Interviewer: We have a nanobody and its target, the putative glutamine amidotransferase MTH_191 from Methanothermobacter thermautotrophicus.

The target is: CGIAGVVYKDGKLHSVGADMTRMLHALQHRGPDSAGFAIYGGLGLEENDYLLNIEVKDKPGLLDMVKETVELVSPIGSDEVIPSVENHIIYRCRITLESFSQLKPLIMDIDSIDDVIVLNGSHSFEMIKDVGSVLEIADRYDTWSKKGTHAIGHTRFSTESIVDRYHAHPFQSYIIPDITVVHNGQITNYWKIREPLERKGHIFETNNDTECIVHYVADKLASGYSLEEALEQSVKDMDGPFSYIVGTPQGVGIAKDQLGLRPGVMAENDEVFAVASEEVSLREVMDTSEVEQISPGEVRVYEI

The starting nanobody is: EVQLVESGGGLVQPGGSLRLSCAASGFTFSSYAMAWYRQAPGKGRELVAGISSGGSTDYADSVKGRFTISRDNAKNTLYLQMNSLRPEDTAVYYCAARIWTHSGYSDYWGQGTLVTVSS

Folding the sequences together gives this model.
């Protein structure tokens, strides 16, 4: 698995989709089976608008059921259908909600339809995740043209899973707007982390330890922690070899476990912050001789 | 206009107690997380306690078991009950609101209230 992140410090639109495509492609070594992107800052949605991103099996009448369900809550603005593999389409639509709190309930209603999975809903970032190589996904979704202020991404290989769009990184929490995580490694005490979160009302959709990370970080942010404070606390509370990158509407944060067993490098200049599992990826967006290893237990936050 | 006004600070002996209050206005108080931060002389501002809109709480390790954060949504007021106070708790205490929007978050701060713990 490989993870990467890029942040442009000036807060202006840059070709972060192309940047992340090159960074993730450089992390592909053999037999890729999925890739994922969270591209922040470029959607340009009106204040109360959201983009829904829905995997729908390509069969008669099903997309109409999805649209009808959405329309119980909001008129559909612009929309599009992106053909995907394995007899699925990706349906994307703009909606308007009275408040953020309506988003997760709507997602759950749409998810209740057989053969339909909501990949995400968001305001400030675009999630792209699918099966295939980085370049196949980049062509399918045209990641090369996506602009934004920052992005995070993940690539992996798997010999076991053939349909895993929903379980691909990034993972997202809905307790606060637009928090995503990509992760490399293992959280070995994740049940001890998960149980208190469930008591507070967090809803876990999977047994994936990355989902545990995103809920943990979102819970700390919702409780008033800064991003840096949330990540520092996570390093104390979580066991196992891990590295993760969190995306927020304002930037990215990086955390590495106390043992520091997973690879990771970062660099910055006056314009750009970058982090990646491997130096070859980082160099796709930065030409520098000063590359820094992420230290055991290190937390770093880059906010615009 | 968001406004946060702290009160309840003062001088107290070690082992004593104080209750801080923060009156909030200019936003829908019940919808957002609130927090207490503190800043000791010559040090950076640090999180003391946070409380979500739904009432879930978290505490810095240094105050767990001694401090209790709470909120009264009907009165738009945030509280910090501080028990078993120690000299190292001496600081200016700030009420903060983190208001999440579609383009990120905005932090709003009060002017602070001084707590001095000394014998």
């Amino acid at each position: 698995c490989g993870i990467a992140g890029v942040v442009y410090k000036d807060g202006k639109l840059h070709s972060v989709g192309a940047d992340m495509t090159r960074m993730l492609h450089a992390l592909q070594h053999r037999g890729p089976d999925s890739a994922g992107f969270a591209i922040y800052g470029g959607l340009g949605l009106e204040e109360n608008d959201y983009l829904l991103n829905i995997e729908v099996k390509d069969k008669p009448g099903l997309l109409d059921m999805v649209k009808e369900t959405v329309e119980l809550v909001s008129p559909i603005g612009s929309d599009e259908v992106i053909p995907s593999v394995e007899n699925h389409i990706i349906y994307r639509c703009r909606i308007t909600l009275e408040s953020f709190s309506q988003l997760k309930p709507l997602i759950m209603d749409i998810d209740s339809i057989d053969d339909v999975i909501v990949l995400n809903g968001s305001h400030s970032f675009e999630m792209i995740k699918d099966v295939g190589s980085v370049l196949e996904i980049a062509d399918r979704y045209d990641t090369w043209s996506k602009k934004g202020t920052h992005a995070i991404g993940h690539t992996r290989f798997s010999t076991e899973s053939i349909v895993d769009r929903y379980h691909a990184h990034p993972f997202q929490s809905y307790i606060i707007p637009d928090i995503t995580v990509v992760h490399n490694g293992q959280i070995t005490n994740y049940w001890k982390i998960r149980e208190p979160l469930e008591r507070k009302g967090h809803i876990f959709e999977t047994n994936n330890d990355t989902e545990c990370i995103v809920h943990y970080v979102a819970d700390k942010l919702a409780s008033g922690y800064s991003l840096e404070e949330a990540l520092e606390q996570s390093v104390k509370d979580m066991d196992g070899p891990f590295s993760y990158i969190v995306g927020t509407p304002q930037g990215v944060g990086i955390a590495k476990d106390q043992l520091g067993l997973r690879p990771g490098v970062m660099a910055e200049n006056d314009e750009v912050f970058a982090v990646a599992s491997e130096e070859v990826s980082l160099r796709e967006v930065m030409d520098t001789s000063e590359v820094e290893q992420i230290s055991p237990g290190e937390v770093r936050v880059y906010e615009i | 206009e968001v406004q946060l006004v702290e009160s309840g600070g003062g001088l107290v002996q070690p082992g004593g107690s104080l209750r801080l209050s923060c009156a909030a206005s200019g936003f829908t108080f019940s919808s957002y997380a609130m927090a207490w931060y503190r800043q000791a002389p010559g040090k950076g501002r640090e999180l003391v306690a946070g409380i979500s809109s739904g009432g879930s709480t978290d505490y810095a390790d240094s105050v767990k078991g001694r401090f209790t954060i709470s909120r009264d949504n009907a009165k738009n007021t945030l509280y910090l009950q501080m028990n078993s106070l120690r000299p190292e708790d001496t600081a200016v205490y700030y009420c903060a609101a983190r208001i999440w929007t579609h383009s990120g978050y905005s932090d709003y701060w009060g002017q602070g209230t001084l707590v001095t713990v000394s014998s």

How does it sit?

Designer: It has no reliable placement on the target. All structures and binding effects here are computed predictions, not measurements. Residues are numbered sequentially along each chain, without an antibody scheme.

Interviewer: Does G to T at position 50, in CDR2, cost us anything in binding?

Designer: G50 has no dependable contacts to lose, and predicted binding stays equally poor. Adding a small branched side chain leaves the nanobody unplaced, so we keep the start.

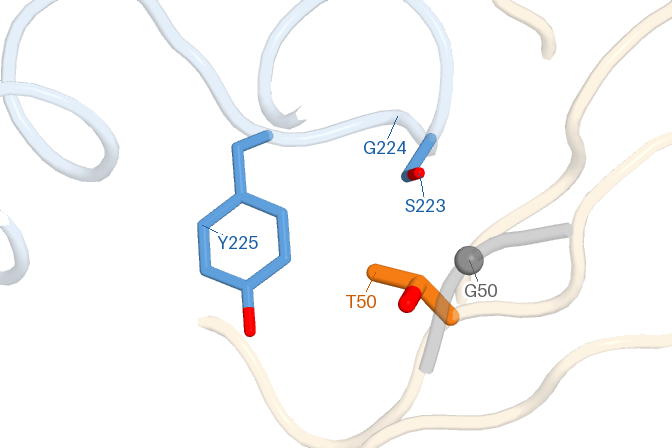
G to T at position 50, with the old residue gray, the new one orange, and target S223, G224 and Y225 blue. These views use one predicted model apiece and draw its polar contacts as dashes; the discussion ignores those that don't recur across predictions.

Interviewer: If we introduce A to S at position 35, S to N at position 56 and A to T at position 97, should we expect improvement?

Designer: That is one edit per CDR, none at an established contact. No, expect no meaningful change. The placement remains uncertain, and the start stays.

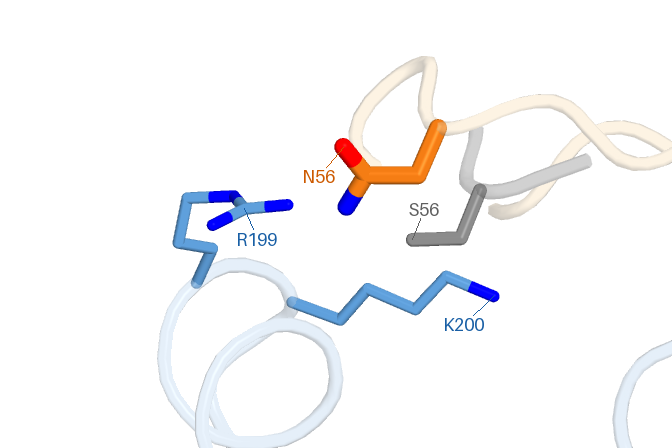
S to N at position 56, shown with target R199 and K200.

Interviewer: Does S to N at position 56 alone leave binding unchanged?

Designer: S56 has no assignable partner. No, predicted binding goes up greatly, making this the current lead. The nanobody now settles on the target, with N56 grazing target K200 and S223. The amide may suit that polar edge or influence the shape of CDR2, but such light contact hardly explains the gain. Apparently one or both companion edits masked it in the previous variant.

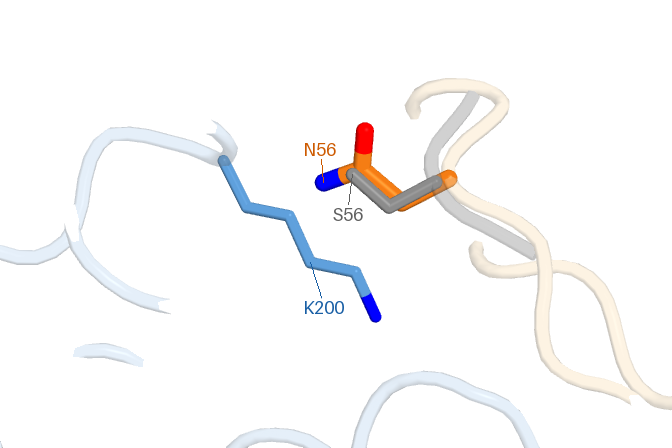
S to N at position 56, shown with target K200.

Interviewer: Is there a cost to combining A to S at position 33, S to Y at position 53 and H to L at position 102?

Designer: In the current lead, A33 in CDR1 brushes target A222, S223 and G224, and S53 has no regular partner. H102 in CDR3 hydrogen-bonds to target Y50 and rests against it, F100, H123 and P177. Yes, predicted binding is weaker, so we drop these edits.

S33 bonds to the backbone of target A222, and Y53 skims target I175 and A222. L102 keeps most of the packing but loses target F100 and the hydrogen bond. Binder I51 also loses a backbone bond to target S223, and binder D58 a salt bridge to target K200. Leucine's lack of a polar ring may matter, though it isn't isolated here.

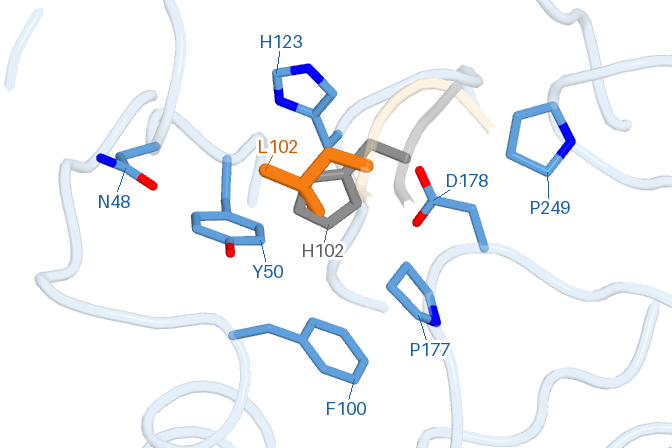
H to L at position 102, among target residues including Y50, F100, H123 and P177.

Interviewer: Should we expect improvement from A to T at position 96 with Y to F at position 105?

Designer: A96 makes no lasting target contact, while Y105 has a backbone hydrogen bond with target Q250. No, expect a steep decline. The variant has no trustworthy placement and is set aside. Phenylalanine can still make backbone bonds, so that contact doesn't explain it. Either the missing hydroxyl or a disturbance at the base of CDR3 could be responsible.

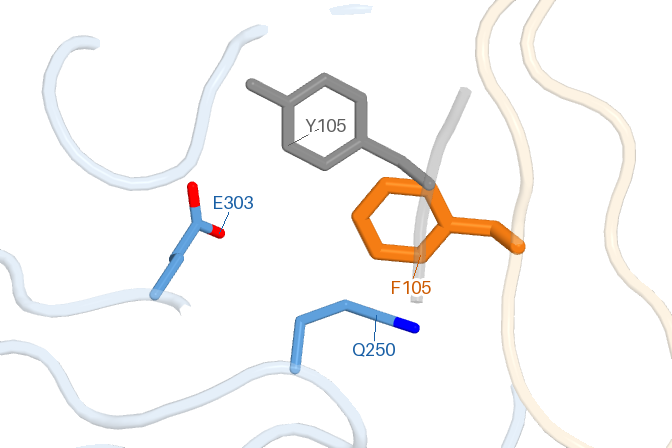
Y to F at position 105, shown with target Q250 and E303.

Interviewer: Do T to E at position 57, R to S at position 98 and G to L at position 104 leave binding unchanged?

Designer: T57 lightly meets target K200, and G104 grazes target P249 and Q250. R98 bonds to the backbone of target G224, lies against G224 and S226, and forms a salt bridge with E229. No, predicted binding goes down sharply, and the current lead stays.

No clear binding position survives. Serine probably cannot reach arginine's partners, and replacing glycine may restrict how CDR3 bends, but we can't separate the edits.

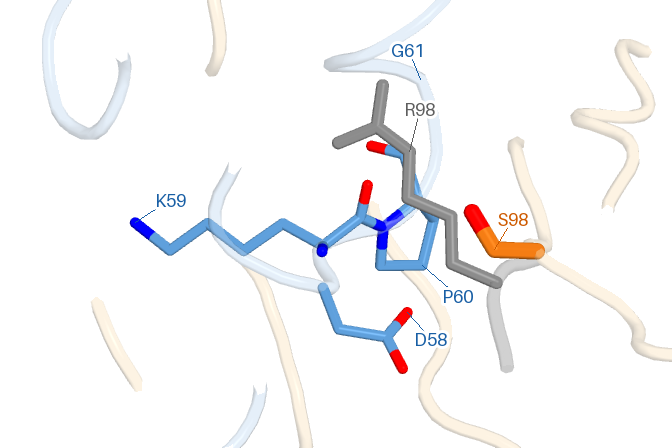
R to S at position 98, with the old binder overlaid on the new pose beside target D58, K59, P60 and G61.

Interviewer: Do we lose anything with N to S at position 56, A to T at position 96 and S to T at position 106?

Designer: Of these, only N56 regularly reaches the target, brushing its K200 and S223. Yes, much of the predicted binding is lost, along with any settled placement, so we keep the current lead. Undoing the helpful asparagine could be enough. However, T96 also appears in an earlier collapse and may contribute.

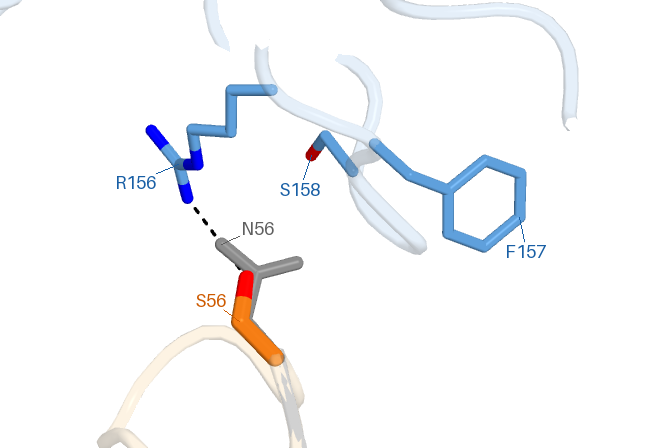
N to S at position 56, with the old binder overlaid on the new pose beside target R156, F157 and S158.

Interviewer: If we introduce A to S at position 35, A to V at position 96 and D to Q at position 107, should the binder improve?

Designer: A35 just reaches target G224, and the others have no consistent target partners. Yes, improvement is expected, and this becomes the current lead.

The edited positions gain no contacts. Instead, binder A33 settles against target S223, R98 against target Y225, and H102 bonds to the backbone of target E47. Meanwhile, H102 stops packing against target P177, and the salt bridges to target K200 and E229 disappear, suggesting they are dispensable. The benefit may come from an indirect adjustment of the loops, with no single edit earning the credit.

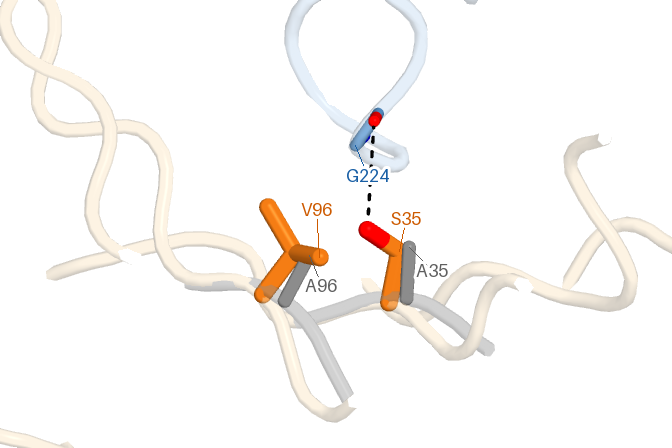
A to S at position 35 and A to V at position 96, shown with target G224.

Interviewer: Does A to V at position 33 leave binding unchanged?

Designer: A33 now rests on target S223. No, predicted binding goes down, so alanine stays. Valine covers both target A222 and S223, and H102 gains packing against target F100 and P177. But H102 loses hydrogen bonds to target E47 and H123, and R98 comes off target Y225. The local gain may shift the binder at the expense of contacts elsewhere.

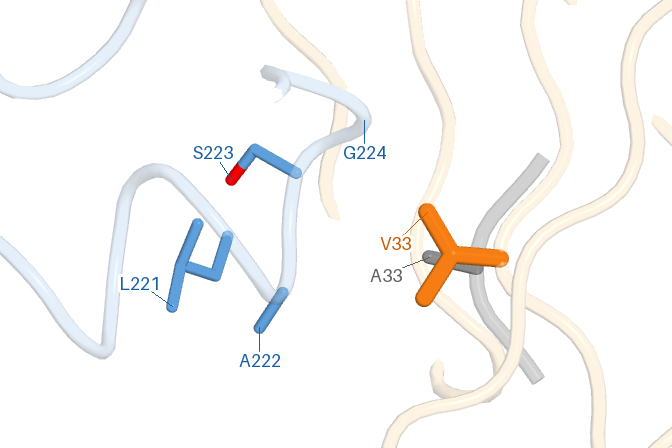
A to V at position 33, shown with target L221 through G224.

Interviewer: Does S to D at position 31 with A to I at position 33 cost us anything?

Designer: S31 has no stable target contact, and A33 again sits on target S223. No, the variant gains slightly in predicted binding and becomes the current lead.

D31 stays unengaged, while I33 lies against target A222 and S223. In the framework, Y37 gains a hydrogen bond to the backbone of target G224, and L47 packs against that glycine, although R98 loses target Y225. Isoleucine has the same partners as valine, so those contacts don't explain the difference. Its extra length may seat the framework better.

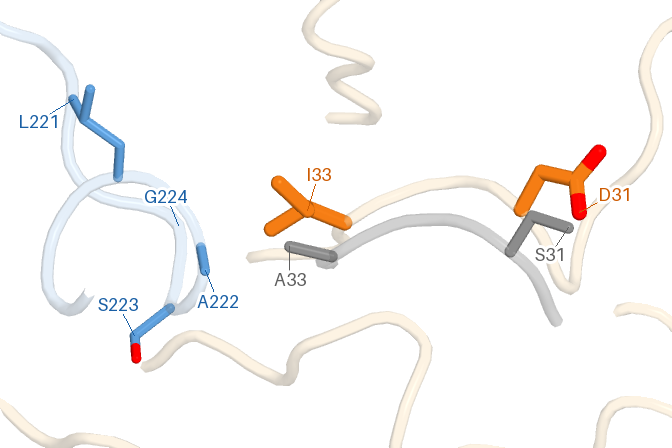
A to I at position 33 and S to D at position 31, shown with target L221 through G224.

Interviewer: Should we expect I to Y at position 33 to improve things?

Designer: It replaces the side chain covering target A222 and S223. No, expect a large decline. The nanobody can no longer be placed with confidence, so isoleucine stays. A rigid aromatic ring is probably too bulky against this helix end.

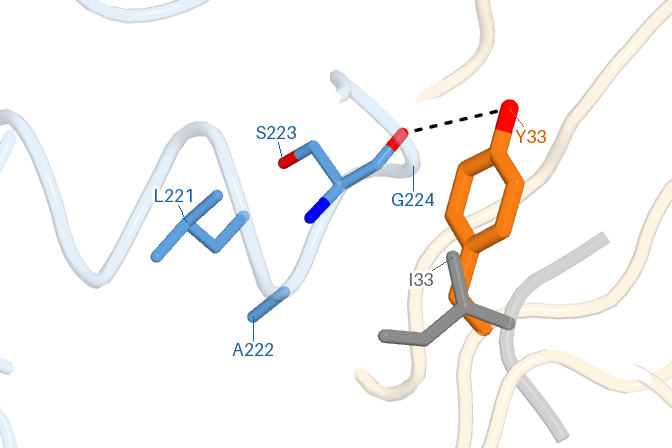
I to Y at position 33, shown with target L221 through G224.

Interviewer: Do S to T at position 53 and S to E at position 103 leave binding unchanged?

Designer: S53 has no persistent partner, and S103 skims target P249 and Q250. Yes, predicted binding is about the same, and we keep the current lead. T53 remains free and E103 makes the same glancing contacts, so its charge seems to find no use. L47 loses its packing on target G224, while binder D58 escapes the like charge of target D219, changes that may offset each other.

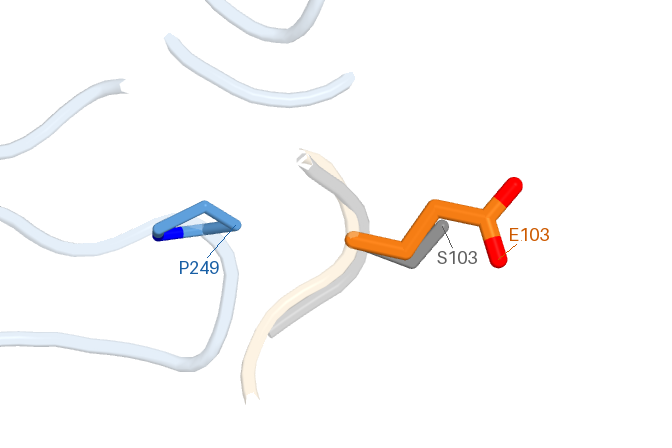
S to E at position 103, shown with target P249.

Interviewer: Is there a cost to D to S at position 31 with S to T at position 53?

Designer: Neither old residue steadily engages the target. No cost; predicted binding holds, and the current lead stays. The replacements find no partners either. This suggests that I33, more than D31, supplies the earlier slight gain.

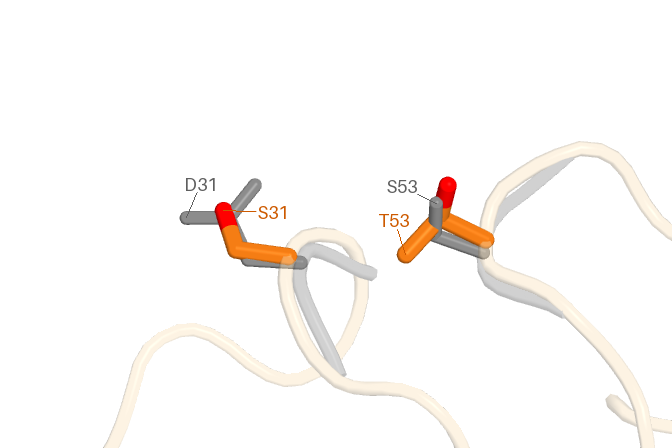
D to S at position 31 and S to T at position 53, with no target residue near enough to draw.

Interviewer: If we introduce I to V at position 33, S to T at position 53 and Q to S at position 107, should we expect improvement?

Designer: Of these, only I33 holds target contacts, at A222 and S223. No, expect a slight decline, so these edits are dropped. V33 keeps both partners, and T53 and S107 have none. Binder W100 gains packing against target I179, but L47 loses target G224. That fits valine seating the framework less well, though the other edits may contribute.

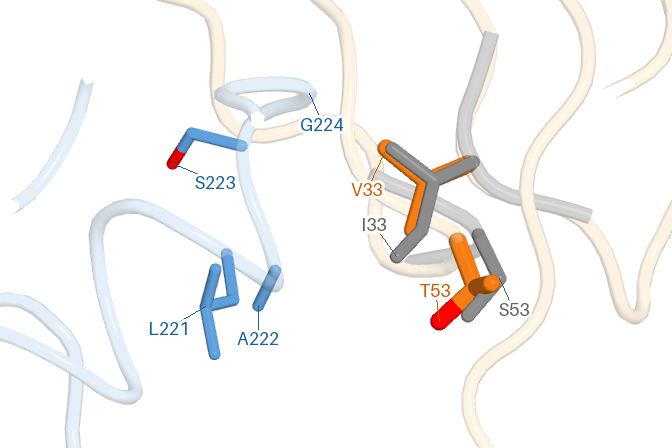
I to V at position 33 and S to T at position 53, shown with target L221 through G224.

Interviewer: Which design comes out best overall?

Designer: The one carrying D31, I33, S35, N56, V96 and Q107. It is predicted to bind far better than the start, with moderate confidence in its interface.

Its sequence is: EVQLVESGGGLVQPGGSLRLSCAASGFTFSDYIMSWYRQAPGKGRELVAGISSGGNTDYADSVKGRFTISRDNAKNTLYLQMNSLRPEDTAVYYCVARIWTHSGYSQYWGQGTLVTVSS

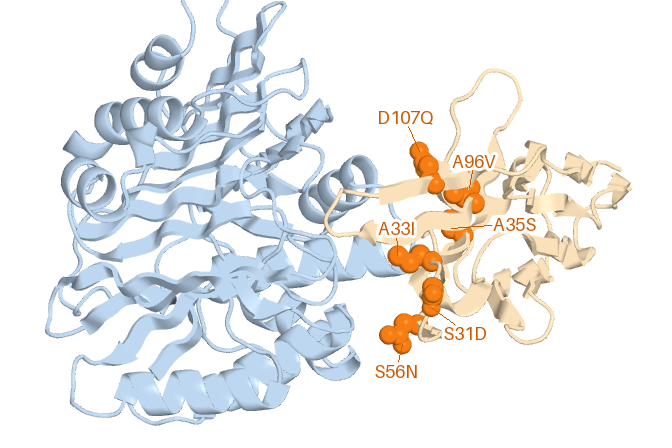
The final complex, with the target pale blue, the binder pale orange, and side chains that differ from the start as orange spheres.

Interviewer: So what does this target want from a binder?

Designer: The predictions favor a close fit around the helix end and loop from target K220 to E229. Binder I33 supplies aliphatic packing, L47 covers target G224 and Y225, and the large ring of W100 meets target I176 and L221. Y37 and R98 offer long hydrogen-bond donors to the backbone of target G224, with Y37 also bonding to target E229. Acidic binder D58 pairs with target K220 and bonds to Y225, despite nearby D219.

Polar aromatics extend the interface, with H102 against target Y50 and H123, and Y105 bonding to target Q250 and E303. Most of these roles rest on modelled contacts alone. Single edits give the clearest support for asparagine at 56 and against valine or tyrosine at 33. Grouped edits advise caution over threonine at 96 and replacing R98, H102 or Y105, while positions 31 and 103 tolerate serine or an acidic residue, and 53 tolerates threonine.